The binder covers a surface of a bacterial LpdD-like chaperone-like domain-containing protein where an exposed strand edge and the loop after it lie beside two helices. The strand offers backbone hydrogen bonds, while the helices present hydrophobic patches among charged side chains.

Target sequence: MVEYELTKGKGRVRIHATVNSMGSDLVVRIYNRNAHIGAVAIGDYDCEQERASVSVITRLGHKDDALAGEAAYLLSKSIKRAVCVIAGVHLDNITSEEIDKILANTRSAISEIVDVCNQQKHVN

The binder is a nanobody of 126 residues, numbered sequentially along the chain rather than by an antibody scheme.

Starting sequence: QVQLVESGGGLVQPGGSLRLSCAASGFNFRLSIMNWVRQPPGKGLEWVSGIFTSGETATYADSVEGRFTIIRDNDKKMVYLQMTSLKTEDTAVYYCAKDGGGGSYEVGSPRGLDSEGQGTQVTVSS

Backbone model:
């Protein structure tokens, strides 16, 4: 079980992620500067169906729900565990290009989290 | 105001193919999870497929997996559903829908989806 942090991108489009274990499950924060909670998502993995189900709670006026939902889906499906994602990404006056970069940085963070989890499973 | 305009439906024989299109406006398309849902004759809405924001992650109902492909184009604000190996049970009105908009929801739940368009009819019959 490892607690760790990572960062992707620079400037306005920089994304931070923190990863904590809860048993075999993960709690992941995805945020940028000036962060506060925007959305929470749970990815719940069904081993028999080999499928992740995702539930999202978004705060009034926030647009983090799709980002939180995608992270919860990808993480839960990839590590085959429950994953709670807490997202707080502030997007005021952001351009389409910056949105694309934030989404790419978030997916890069997810990919690294999956890689770290897979290395831990193969500790031999 | 959210606007979703579906097109591309038609009459096709079993085993055939169609591509549905959805033009979206009035919301932040890049930050929305997009879906296709369908309503078979005399039945309620049934979720078909969903696609996450980047277009790199897609989900499918068991009944269509392997036969349908969902695609999005964020620059053009378009969602597509490429349907192949069509069956008579695929006959339905197909709607494009987005997830979210505040509160709580399950991803891909017909109850939580904003279906604003008139849909496009797909009829599969011999």
């Amino acid at each position: 079980m490892v607690e760790y942090e990572l960062t992707k991108g620079k400037g306005r489009v920089r994304i931070h992620a923190t990863v904590n274990s809860m048993g075999s499950d993960l709690v992941v924060r995805i945020y940028n500067r000036n962060a506060h909670i925007g959305a929470v998502a749970i990815g719940d993995y069904d081993c028999e169906q080999e499928r992740a189900s995702v539930s999202v709670i978004t705060r009034l006026g926030h647009k983090d729900d799709a980002l939180a939902g995608e992270a919860a889906y990808l993480l839960s499906k990839s590590i085959k565990r429950a994953v709670c994602v807490i997202a707080g990404v502030h997007l005021d006056n952001i351009t389409s290009e910056e949105i694309d970069k934030i989404l790419a940085n978030t997916r890069s963070a997810i990919s690294e989290i999956v890689d770290v989890c897979n290395q831990q499973k193969h500790v031999n | 105001q959210v606007q979703l305009v579906e097109s591309g439906g038609g009459l096709v024989q079993p085993g055939g193919s169609l591509r549905l299109s959805c033009a979206a406006s009035g919301f932040n398309f890049r930050l929305s999870i997009m879906n296709w849902v369908r309503q078979p004759p005399g039945k309620g809405l049934e979720w078909v497929s969903g696609i996450f924001t980047s277009g790199e992650t897609a989900t499918y109902a068991d009944s269509v997996e392997g036969r349908f492909t969902i695609i999005r184009d964020n620059d053009k604000k378009m969602v597509y559903l490429q349907m192949t190996s069509l069956k008579t049970e695929d006959t339905a009105v197909y709607y494009c829908a987005k997830d979210g908009g505040g509160g709580s929801y399950e991803v891909g739940s017909p109850r939580g989806l904003d279906s604003e368009g008139q849909g496009t009819q797909v009829t599969v019959s011999s």

All structures and binding effects described here are computed, and none is measured.

In the starting design, the binder's Gly103, Tyr105 and Val107 pair backbone to backbone with the target's Thr58, Val56 and Val54, and Tyr105 also hydrogen-bonds to target Asp65. Binder Phe52 rests against Gly69, Glu70 and Tyr73 on one target helix. On the other, target Asp100 and Arg107 form salt bridges with binder Arg30 and Glu56.

Trial 1 makes T53A, E56D and D99N. With these applied, binding to the target is presumably enhanced. Binder Ala53 stays against target Leu103 but gives up the threonine's hydrogen bond to target Glu70, which now bonds to binder Ser54. The shorter Asp56 keeps the salt bridge to target Arg107. Asn99 grazes target Asp65, where the aspartate had no lasting contact, so removing a like charge may help. Binder Gly101 gains a backbone bond to target Gly61, while binder Tyr60 loses its bond to target Arg51. No mutation can be credited alone, and all three are carried forward.

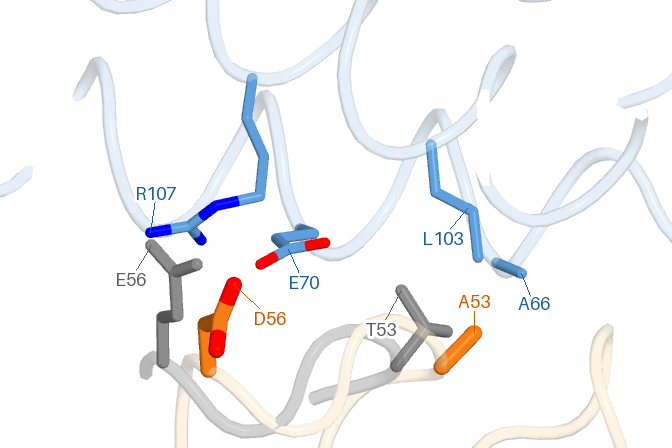
T53A and E56D near target Glu70, Leu103 and Arg107, with old side chains in gray, new ones in orange and target residues in blue. The close-ups each come from a single predicted structure, whose polar contacts are dashed; the description keeps to bonds found in a majority of the models.

Trial 2 combines R30G, G102A and Y105W. With them, the binder likely ranks far below the best design so far. Glycine at 30 loses the arginine's salt bridge to target Asp100 and hydrogen bond to Ser96, and only skims Ile99 and Leu103. Ala102 settles against target Leu60, but the neighbouring Gly101 loses its backbone bond. Trp105 reproduces the tyrosine's contacts, which makes the missing arginine the most visible suspect.

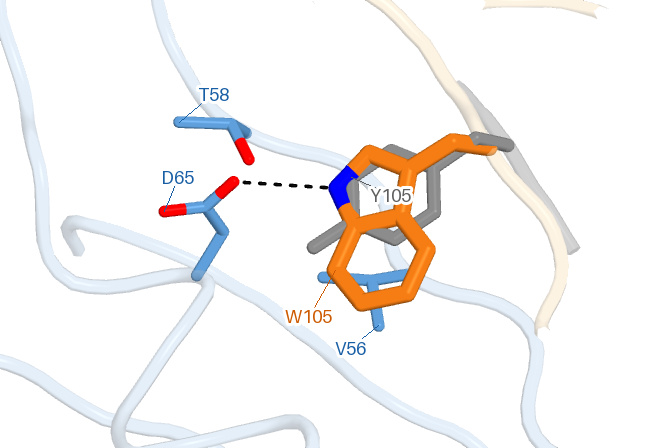
Y105W beside target Val56, Thr58 and Asp65.

Trial 3 pairs G103V with V107F. If they are introduced, binding is predicted to weaken. Val103 loses the backbone bond to target Thr58, and the bond from binder Gly101 to target Gly61 goes too. Phe107 holds target Val54 just as valine does. A branched side chain at 103 may keep this glycine-rich loop from lying along the strand.

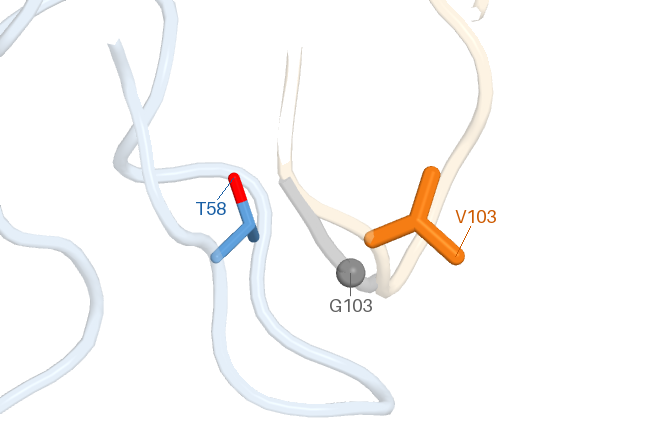
G103V beside target Thr58.

Trial 4 brings T57W and S104M. Under these mutations, predicted affinity drops sharply, and the binder cannot be placed reliably on the target. Binder Thr57 had hydrogen-bonded to target Glu70 and Arg107 while nestling against Tyr73 and Leu74, and binder Ser104 had rested on target Ile57. Tryptophan may be too bulky for the threonine's niche, although its effect cannot be separated from the methionine's.

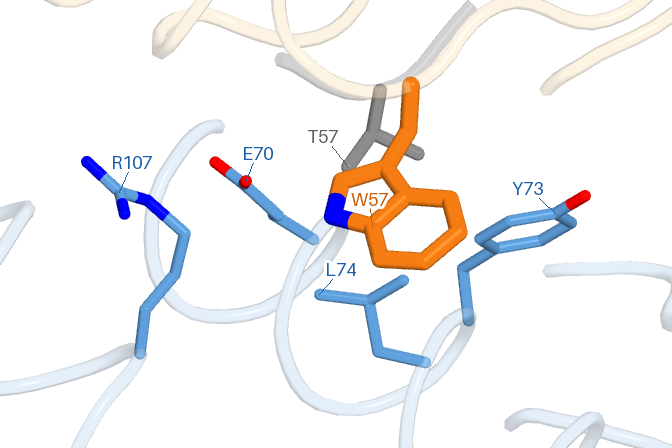
T57W among target Glu70, Tyr73, Leu74 and Arg107.

Trial 5 changes the same positions with T57N and S104A. With these applied, binding is presumably reduced. Asn57 still bonds to target Glu70 and touches Tyr73 and Leu74, but it loses the bond to Arg107 and the close fit against Glu70. Ala104 only brushes the target strand. Binder Arg30 and Ser54 gain contacts, while Ala53 leaves target Leu103. Threonine's branched shape may matter here as well as its polarity.

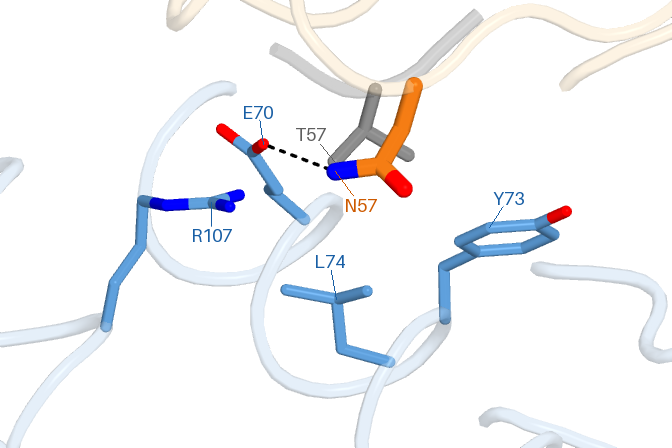
T57N with target Glu70, Tyr73, Leu74 and Arg107.

Trial 6 makes R30Q, N99D and G103Y. With these, the binder likely ranks below the best design so far. Gln30 hydrogen-bonds to target Ser96 and Asp100 but, being neutral, forms no salt bridge. Asp99 loses the light contact with target Asp65 and restores a negative charge near it. Tyr103 keeps the backbone bond to target Thr58 and reaches Leu60, so that pairing does not strictly require glycine. Binder Gly101 and Ala53 also lose their contacts, leaving several plausible causes.

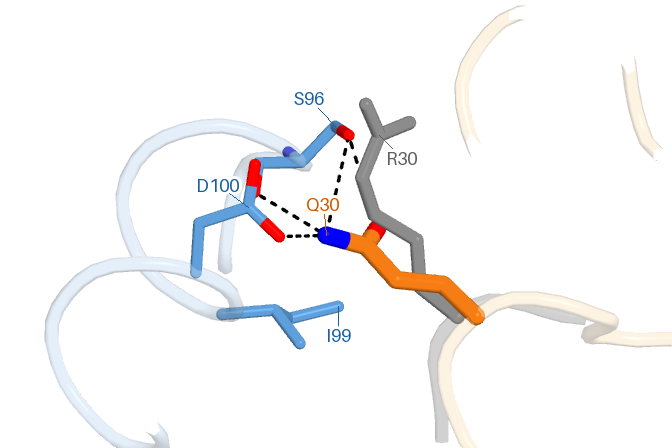
R30Q beside target Ser96, Ile99 and Asp100.

Trial 7 pairs G101S with P110L. If they are introduced, binding is expected to improve. Ser101 trades the backbone bond to target Gly61 for glancing contact with Thr58 and Lys63, and binder Ala53 slips off target Leu103. Neither proline nor leucine at 110 steadily touches the target. The contacts do not explain the gain, which might arise from the loop's preferred shape. Both mutations are carried forward.

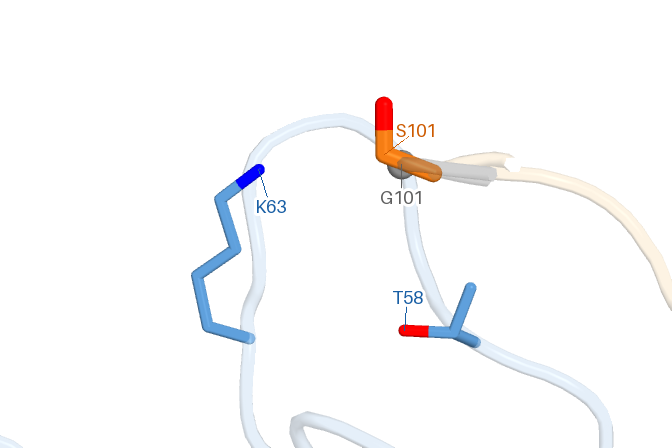
G101S near target Thr58 and Lys63.

Trial 8 brings F52L, G102A and G103Y. Under them, computed affinity falls steeply, and no dependable binding arrangement emerges. The ring of binder Phe52 had lain over target Gly69, Glu70 and Tyr73. A glycine leaves a flat opening on a helix, which leucine may cover less well than a ring does. Replacing both binder glycines beside target Thr58 could also strain the loop.

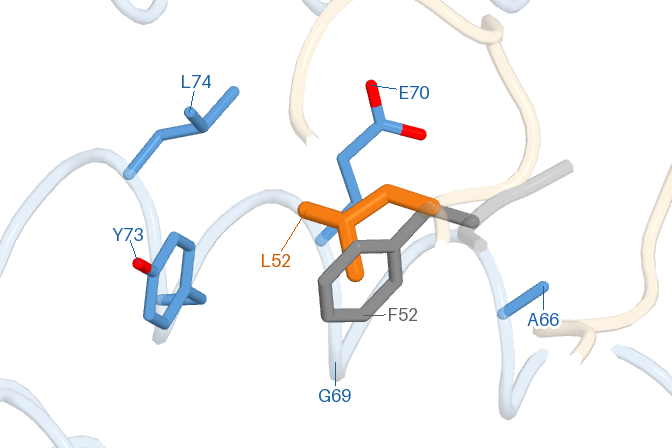
F52L facing target Gly69, Glu70 and Tyr73.

Trial 9 combines R30G and D56Y. With these applied, binding is presumably much reduced. Gly30 retains none of the arginine's hold on target Ser96, Ile99 and Asp100. Tyr56 still lies against target Arg107 but cannot pair with its charge. Both salt bridges to this helix therefore vanish together, a plausible reason for so large a loss.

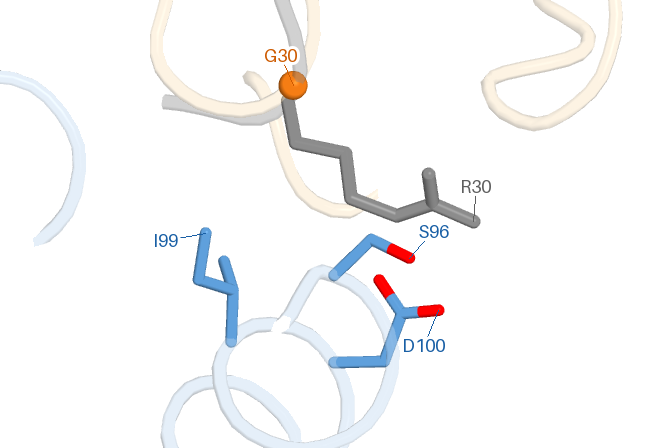
R30G beside target Ser96, Ile99 and Asp100.

Trial 10 makes F52K and E106K. With them, the binder likely ranks far below the best design so far, and its position on the target becomes uncertain. Lysine at 52 puts a flexible, charged chain where a ring had covered target Gly69 and Tyr73. Binder Glu106 had only grazed target Val54 and Ser55, so position 52 seems the likelier cause, though the charge reversal may contribute.

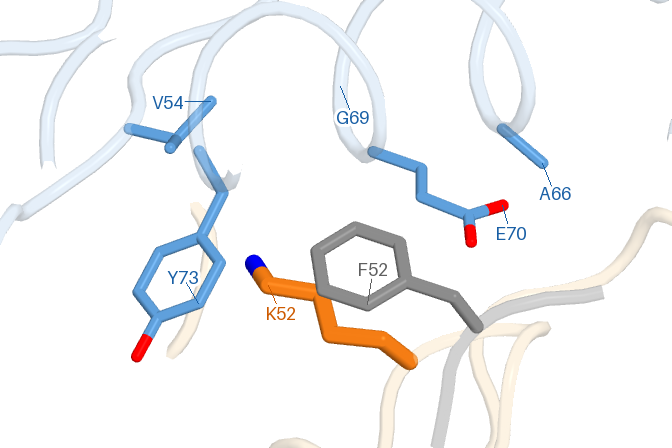
F52K near target Ala66, Gly69, Glu70 and Tyr73.

Trial 11 pairs D56Y with S104L. If they are introduced, binding is predicted to improve. Tyr56 again gives up the salt bridge while staying against target Arg107, where an aromatic ring can interact favorably with the positive charge. Leu104 exchanges the serine's close contact with target Ile57 for light touches along Ser55, Val56 and Ile57. Binder Glu106 closes onto target Ser55, and binder Tyr105 loses its hydrogen bond to target Asp65. These contacts do not clearly account for the gain, but the result points toward R30G as the main liability in trial 9. D56Y and S104L are carried forward.

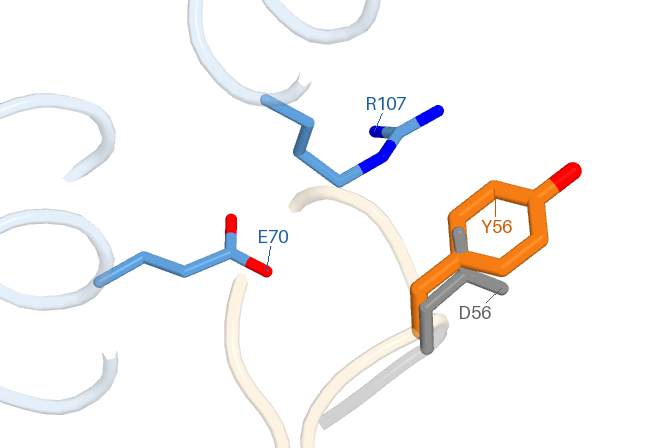
D56Y beside target Glu70 and Arg107.

Trial 12 brings L31M and F52K. Under these, modelled affinity moves far downward, with no trustworthy placement of the binder. Binder Leu31 had leaned on target Lys63 and Ile99, and methionine may fit there differently. Still, every variant that replaces Phe52 loses a well-defined complex, suggesting that its ring anchors the binder over target Gly69.

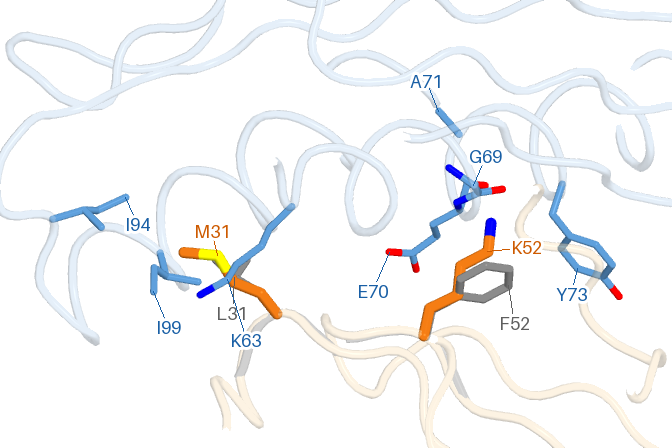
L31M and F52K laid onto the earlier design's pose, with target Lys63, Gly69, Tyr73 and Ile99.

Trial 13 combines N28W, L31I and Y105R. With these applied, binding is presumably greatly reduced. Trp28 contacts target Ile94, whereas the asparagine had touched Lys63. Ile31 keeps the leucine's partners, and Arg105 keeps the backbone bond to target Val56. Such modest shifts do not explain the size of the drop; added bulk at 28 or the missing ring at 105 could be involved.

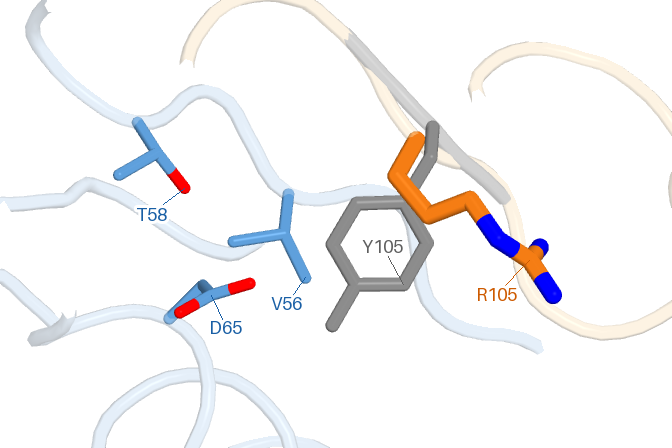
Y105R beside target Val56, Thr58 and Asp65.

Trial 14 makes R30V and Y105H. With them, the binder likely ranks far below the best design so far. Val30 just reaches target Ile99 and has no polar side chain for Ser96 or Asp100. His105 preserves the backbone bond to target Val56. The result fits a need for length and positive charge at 30, though histidine may share the blame.

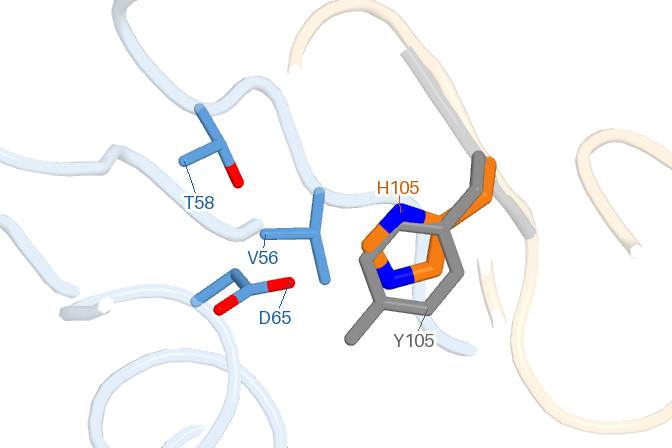
Y105H near target Val56, Thr58 and Asp65.

Trial 15 pairs G103A with Y105N. If they are introduced, binding is expected to weaken greatly. Ala103 loses the backbone bond to target Thr58, while Asn105 retains the one to Val56. Binder Glu106 leaves target Ser55, and binder Tyr60 regains its bond to target Arg51. Shortened strand pairing and the loss of the aromatic ring may both contribute.

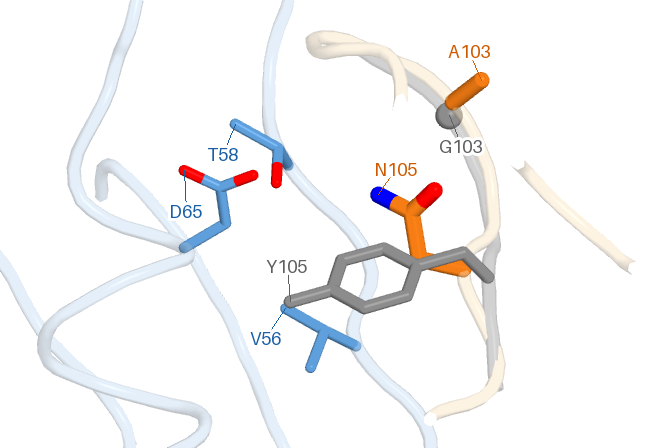
Y105N and G103A with target Val56, Thr58 and Asp65.

The best design overall comes from trial 11. It carries T53A, E56Y, D99N, G101S, S104L and P110L relative to the start, and is predicted to bind far better.

Final sequence: QVQLVESGGGLVQPGGSLRLSCAASGFNFRLSIMNWVRQPPGKGLEWVSGIFASGYTATYADSVEGRFTIIRDNDKKMVYLQMTSLKTEDTAVYYCAKNGSGGLYEVGSLRGLDSEGQGTQVTVSS

Its interface is modelled with confidence. In that structure, binder Asn99 hydrogen-bonds to target Asp65, and binder Ser101 makes the backbone bond to target Gly61 that is absent in trial 7.

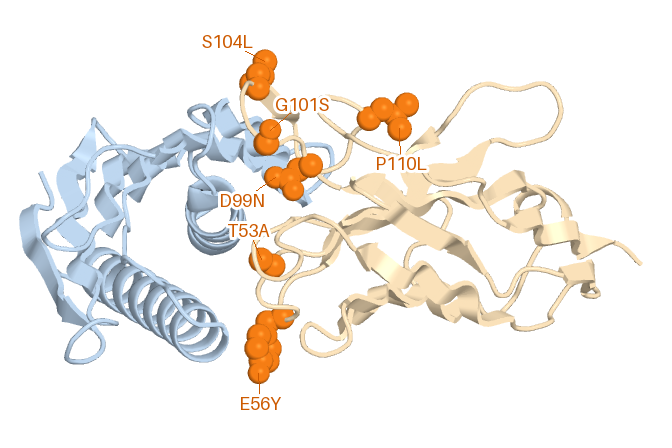
The whole final complex, with the target in pale blue, the binder in pale orange and side chains that differ from the start as orange spheres.

The predictions favor a binder that pairs with the strand edge while gripping both helices. Along the strand and its loop, the backbones of binder residues 101, 103, 105 and 107 meet target Gly61, Thr58, Val56 and Val54. Glycine at 103 and tyrosine at 105 are the safest choices, with a neutral amide at 99 facing target Asp65. Against the helices, the predictions favor an aromatic Phe52 over target Gly69 and Tyr73, a long, positive Arg30 reaching target Ser96 and Asp100, and small hydroxyl side chains at 54 and 57 for target Glu70. Binder position 56 can meet target Arg107 with either an acid or a tyrosine. Since the mutations all come in groups, these preferences are inferences, but they argue against replacing Phe52, shortening or neutralizing Arg30, crowding position 57, or disturbing the loop's backbone pairing with the strand.